# Designing a minibinder for a DUF1659 domain-containing protein

The target is a DUF1659 domain-containing protein from Bacillaceae.

Target sequence: MAAESLTDSALKLTFETGVDANGEPIFKSKSLNNVKITATPDQLYVIANALHPLQTHNLTNVERRDTSVVTGP

Starting minibinder: NEEEEESEDEFYEELARNVLRKFGGDEEEDEELLDLIREAIRLIFELAMGDPEDPEETARELLRVFAEIARISPDIADFLERYAERVFRKANQ

Modelled complex:
Amino acid sequence: MAAESLTDSALKLTFETGVDANGEPIFKSKSLNNVKITATPDQLYVIANALHPLQTHNLTNVERRDTSVVTGP
Amino acid sequence: NEEEEESEDEFYEELARNVLRKFGGDEEEDEELLDLIREAIRLIFELAMGDPEDPEETARELLRVFAEIARISPDIADFLERYAERVFRKANQ
């Protein structure tokens, strides 16, 4: 029976950084790697929102990306 | 909308530039200070949400970086130290 093991988590943060010529918002994403795999969604959300004092753009989305190893029996 | 992802190093560098500008610094003339701020931010996040192999050594390195920053800009060091305390407190809620 195959098994799955979570080995890495990363955090993808999306910011609204401006407005284009048509008045549409411009979005840019940043990834932070090596996130502790046991971190809870609450912890990640609080840390992502703690970025406010370090930058001025609106944080519009927070995503967690998990990587797992799948092994055979 | 154009999807764009930046490397982790570029992100920390951008944050460091924002902090330097917040205190009136010049990114082109204060490259040593910019590098120290970037390293401090990286270490703060490594301690807050990463998985360092030796957390106590990582914390000692952060304190060394704070001391280096303080010799150049006490105001930036105070800001980053208070920021770190806030982040660590929130991470442990």
């Amino acid at each position: 029976m195959a098994a799955e093991s979570l080995t890495d988590s990363a955090l993808k943060l999306t910011f609204e950084t401006g407005v284009d010529a048509n008045g549409e918002p411009i979005f840019k994403s940043k990834s932070l790697n090596n996130v502790k795999i046991t971190a809870t969604p609450d912890q990640l959300y609080v840390i992502a929102n703690a970025l406010h004092p370090l930058q001025t753009h609106n944080l519009t989305n927070v995503e967690r990306r998990d990587t797992s190893v799948v092994t055979g029996p | 909308n154009e999807e764009e992802e930046e490397s982790e190093d570029e992100f920390y560098e951008e944050l460091a530039r924002n902090v330097l500008r917040k205190f009136g610094g010049d990114e082109e003339e204060d490259e040593e200070l910019l590098d120290l701020i970037r390293e401090a931010i990286r270490l703060i996040f490594e301690l807050a949400m990463g998985d360092p192999e030796d957390p106590e050594e990582t914390a000692r390195e952060l304190l060394r970086v704070f001391a280096e920053i303080a010799r150049i800009s006490p105001d930036i060091a105070d800001f980053l130290e208070r920021y770190a305390e806030r982040v660590f407190r929130k991470a442990n809620q």

All structures here are computed, and the binding effects estimated from them have not been tested in the lab.

## The N-terminal loop and helices 1 and 2

The first design, E4G, left predicted binding about the same and was not kept. E4, in the binder's N-terminal loop, had formed a backbone hydrogen bond with target S29. Glycine made no stable contact, and binder E3 and E6 also lost links to the target, at little apparent cost.

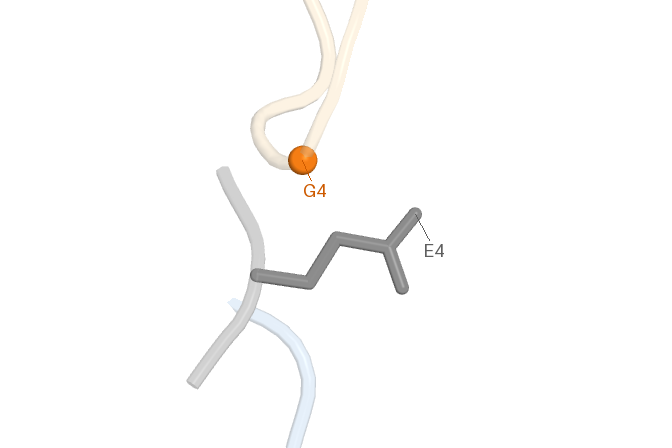
E4G, with the old binder laid onto the new pose, the old side chain gray and the new residue orange; target residues, blue in close-ups, are too distant to appear. These views use one predicted model apiece and draw its polar contacts as dashes; the discussion ignores those that don't recur across predictions.

L15N+F45Y gave a far poorer predicted binder. Binder L15, in helix 1, had rested against target L54 and Q55, and F45, in helix 2, against target L32, I47 and L51. Both substitutions brought polar groups to a largely hydrophobic surface, a plausible problem, but the complex could not be modeled reliably and neither can be singled out.

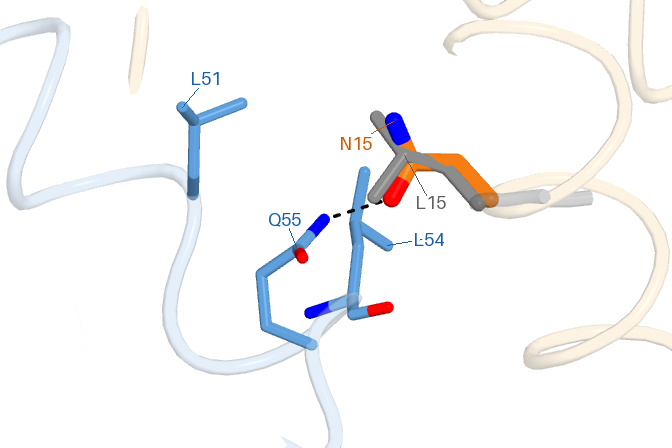
L15N with target L51, L54 and Q55.

The predicted effect of F11Y was positive, and this design became the current lead. In helix 1, tyrosine kept phenylalanine's contacts with target F15, K30 and L51 but gave up L13 and L32. Binder E6 gained a backbone hydrogen bond with target S31, while binder A91 let go of target Q43 and I47. Closer pairing with the target's strand may have helped, though no hydrogen bond from the new hydroxyl accounted for the gain.

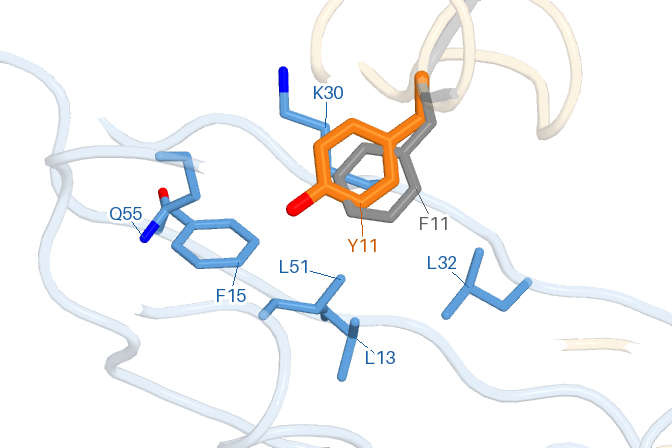
F11Y with target L13, F15, K30, L32, L51 and Q55.

## Around the helical bundle

E56A made no appreciable difference to predicted binding, so the current lead stayed. Neither glutamate nor alanine at this helix 3 position engaged the target, which probably explains the tolerance.

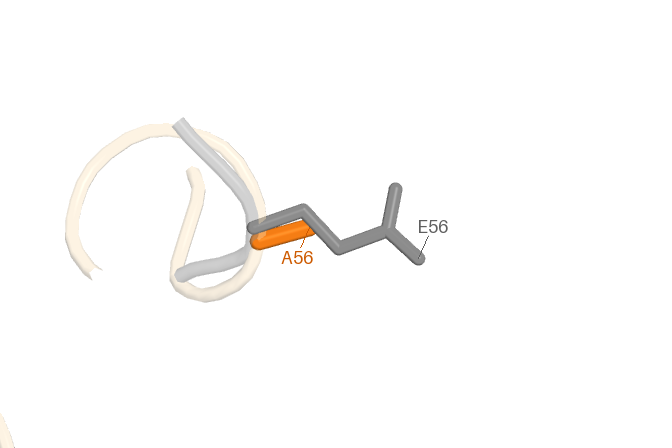
E56A, with no target residue close enough to draw.

With F79M, the design was expected to be a much weaker binder. The ring of F79, in helix 4, had lain against target L54, and methionine did not hold that contact. Binder Y83 also lost target P53 and binder E6 its bond to target S31, although binder K22 gained a hydrogen bond to the P53 backbone. A rigid ring may support this patch better than a flexible chain.

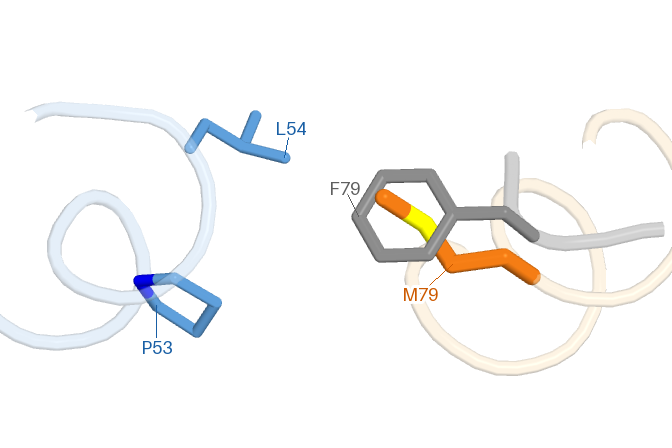
F79M with target P53 and L54.

E8P+L15F had a strongly negative predicted effect. Binder E8, early in helix 1, had touched target L32 and N33 and hydrogen-bonded to the N33 backbone, while L15 met target L54 and Q55. Proline could have distorted that junction, or phenylalanine crowded the leucine's space. With no trustworthy model of the complex, both remain guesses.

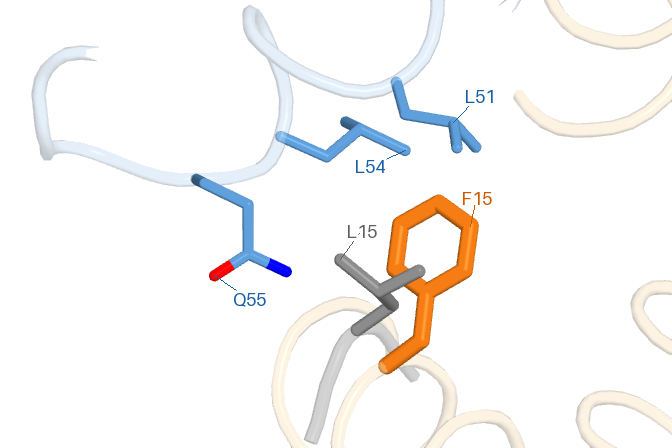
L15F with target L51, L54 and Q55.

E3D+M49V produced a poorer predicted binder. Shortening binder E3 removed its hydrogen bond to target S29, and binder E6 lost its bond to target S31. In helix 2, valine kept methionine's backbone bond with target K36 and contact with I47, but no longer reached L32 or V35. Lost reach at either position could explain the decline.

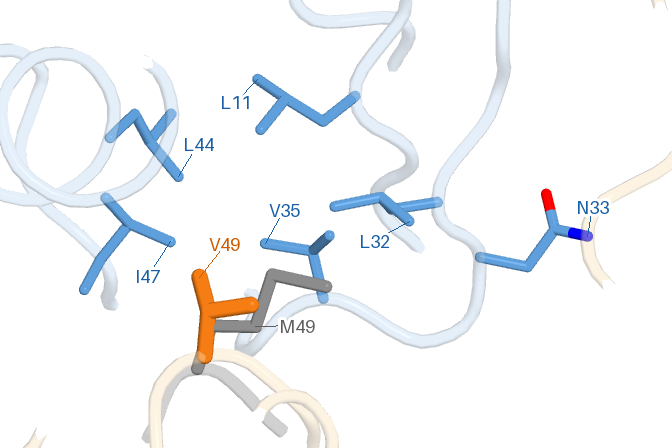
M49V with target L11, L32, N33, V35, L44 and I47.

## Along the target's strand and into helix 1

Predicted binding was essentially unchanged by E2N, which was not adopted. Binder E2 had only grazed target F27, whereas asparagine hydrogen-bonded to the backbone of target P25. Such a bond near a loose chain end may be worth little.

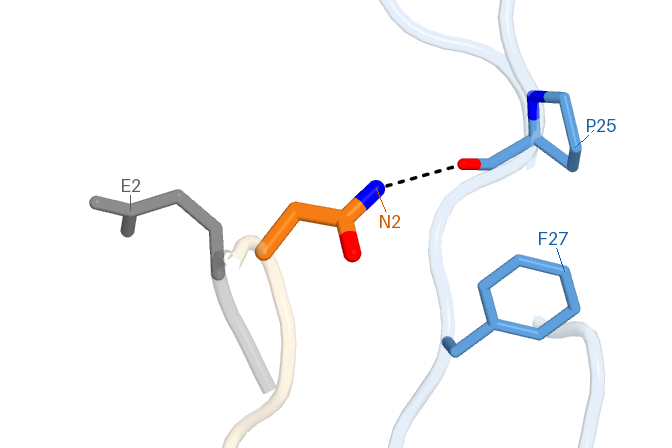
E2N with target P25 and F27.

E6Y+D51N was expected to be a weaker binder. Tyrosine spread over target F15 and K28 through K30, but gave up glutamate's salt bridge with K30 and backbone bond with S31. Binder position 51, in the loop after helix 2, went from brushing target N34 to hydrogen-bonding with N34 and V35 and touching K36. Binder E3 and E4 also gained contacts, while E5 and E8 lost some. The missing charge and altered strand pairing may have outweighed the additions, though the substitutions were not tested separately.

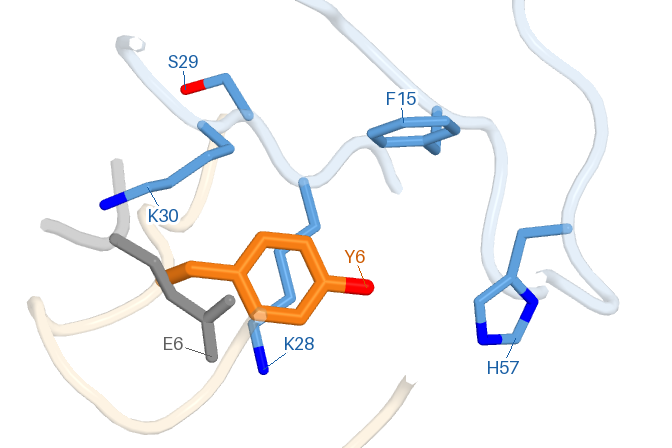
E6Y with target F15, K28, S29, K30 and H57.

E2N+E8Q was a better predicted binder and took over as the current lead. Binder N2 made no lasting contact this time, and Q8 kept glutamate's contacts with target L32 and N33, including the hydrogen bond. Since E2N alone had been neutral, the gain probably involved E8Q. A neutral amide may sit more comfortably beside L32 than a charge, but the contacts themselves offer no explanation.

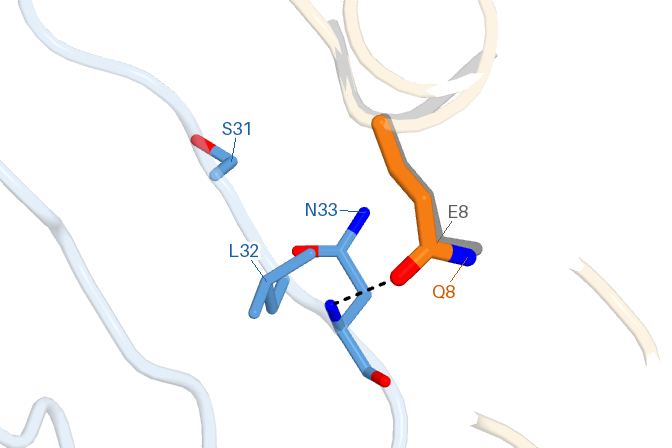
E8Q with target S31, L32 and N33.

Tried on this background, E4G had a positive predicted effect and was carried forward. Glycine now preserved the backbone bond with target S29, and binder E3 settled against target I26. That bond needs no side chain, and glycine's flexibility may have eased the fit. Given the earlier neutral result, the benefit seems to depend on the surrounding sequence.

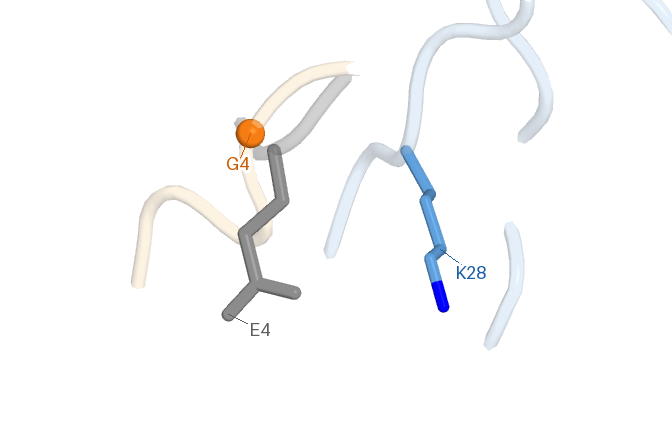
E4G with target K28.

E3N+L15M made a much poorer predicted binder. Binder position 3 lost target I26, and the loop's backbone bonds to target S29 disappeared. Methionine at 15 kept target L54 but traded Q55 for L51. Binder Y11, F45 and K90 gained contacts, suggesting that the helices had shifted while the loop loosened.

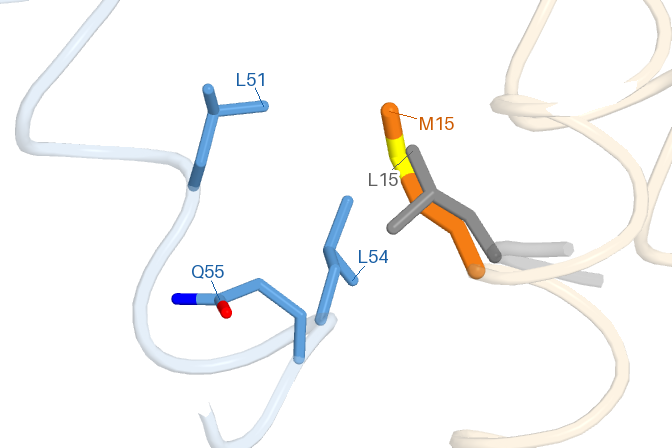
L15M with target L51, L54 and Q55.

E3N alone was predicted to bind about as well as the current lead, which stayed in place. The contact with target I26 went again, as did the bond between binder G4 and target S29. Those losses were evidently tolerable, pointing to L15M, alone or in combination, as the source of the previous drop.

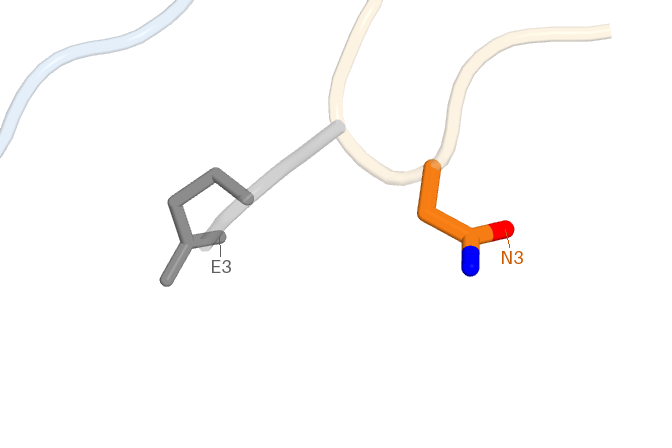
E3N, with the old binder laid onto the new pose and no target residue near enough to show.

## Helices 2 and 4 and the strand pairing

The predicted effect of Y83F was negative. In helix 4, tyrosine had hydrogen-bonded to the backbone of target A50 while touching A50, P53 and L54. Phenylalanine, lacking the hydroxyl, left A50 for L51. Binder Y11 gained contacts, including a hydrogen bond to target Q55, while binder L15 lost Q55. The hydroxyl probably helps anchor the ring to the target's helix.

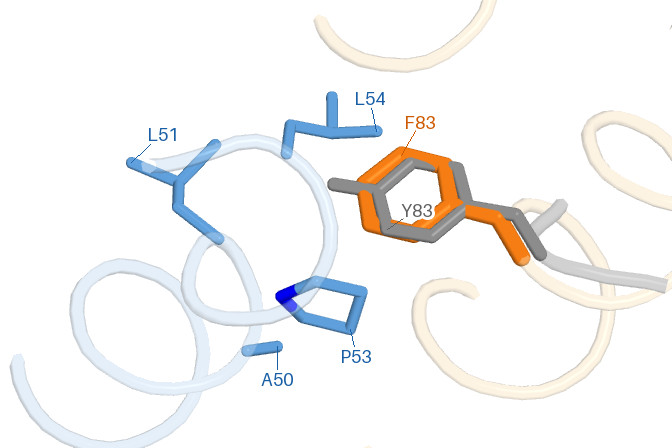
Y83F with target A50, L51, P53 and L54.

M49L+Y83F was also expected to be a weaker binder than the current lead. Binder F83 touched only target L54. Like valine before it, leucine at 49 retained target K36 and I47 but missed L32 and V35. New contacts from binder D51, F79 and K90 did not compensate. Because Y83F was unfavorable by itself, the cost of M49L remains uncertain.

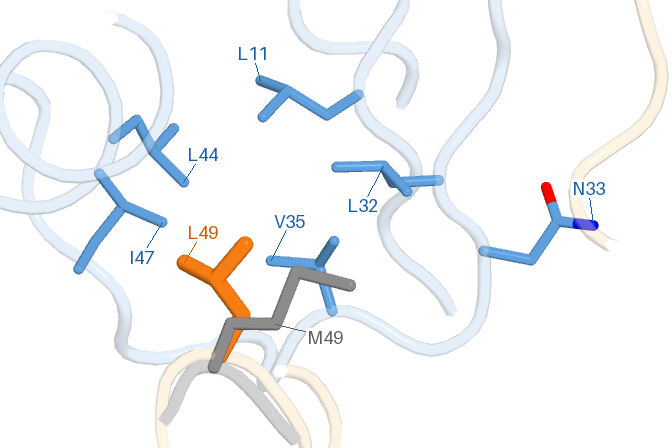
M49L with target L11, L32, N33, V35, L44 and I47.

E6D+S7T yielded a better predicted binder and became the current lead. In the binder's loop, aspartate kept glutamate's salt bridges with target K28 and K30 and backbone bonds with S29 and S31, though it no longer rested against K28. Threonine, like serine, only skimmed S31. A shorter acid and a strand-favoring threonine might steady the loop, but the contacts changed little and neither substitution can take sole credit.

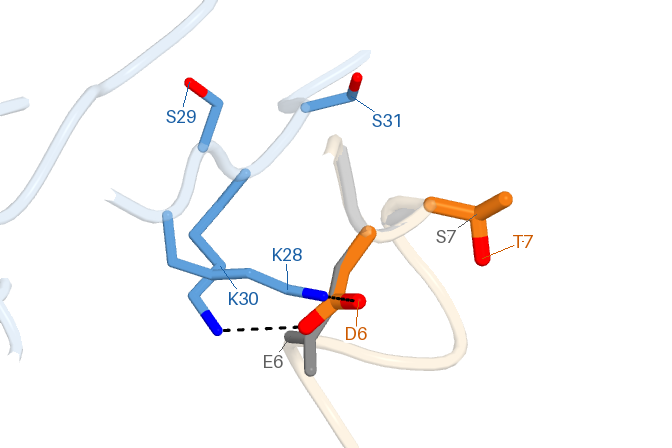
E6D+S7T with target K28, S29, K30 and S31.

## What this target wants

The best design overall combined E2N+E4G+E6D+S7T+E8Q+F11Y. It had a confidently modeled interface and was a far better predicted binder than the starting sequence.

Final sequence: NNEGEDTQDEYYEELARNVLRKFGGDEEEDEELLDLIREAIRLIFELAMGDPEDPEETARELLRVFAEIARISPDIADFLERYAERVFRKANQ

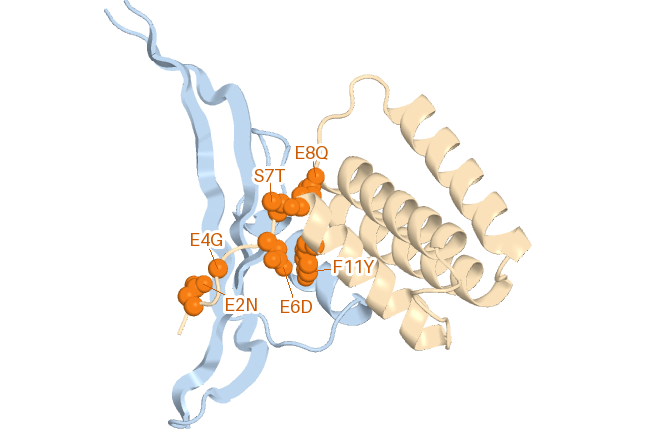
The final complex, with the target pale blue, the binder pale orange and side chains that differ from the start as orange spheres.

The predictions favor a binder loop that pairs through its backbone with target F27, S29 and S31, with room for glycine at position 4. Acidic residues at binder positions 5, 6 and 14 complement the target's positive charges at R65, K28 and K30. Glutamine suits binder position 8, beside target L32 and N33, and tyrosine suits position 11, against target F15, K30 and L51.

On the hydrophobic surface, the models favor keeping binder L15 and the F79 ring against target L54, F45 against target I47 and L51, and the long M49 side chain reaching target L32 and V35. Binder position 83 is best served by tyrosine, which can hydrogen-bond to the target's A50 backbone.

The clearest substitutions to avoid are F79M and Y83F. Every design that replaced binder L15, F45 or M49, put proline at 8 or removed the acid at 6 was also a poorer predicted binder, although each carried a second substitution. Binder positions 2, 3 and 56 appeared more forgiving, and extra contacts alone were no guarantee of stronger predicted binding.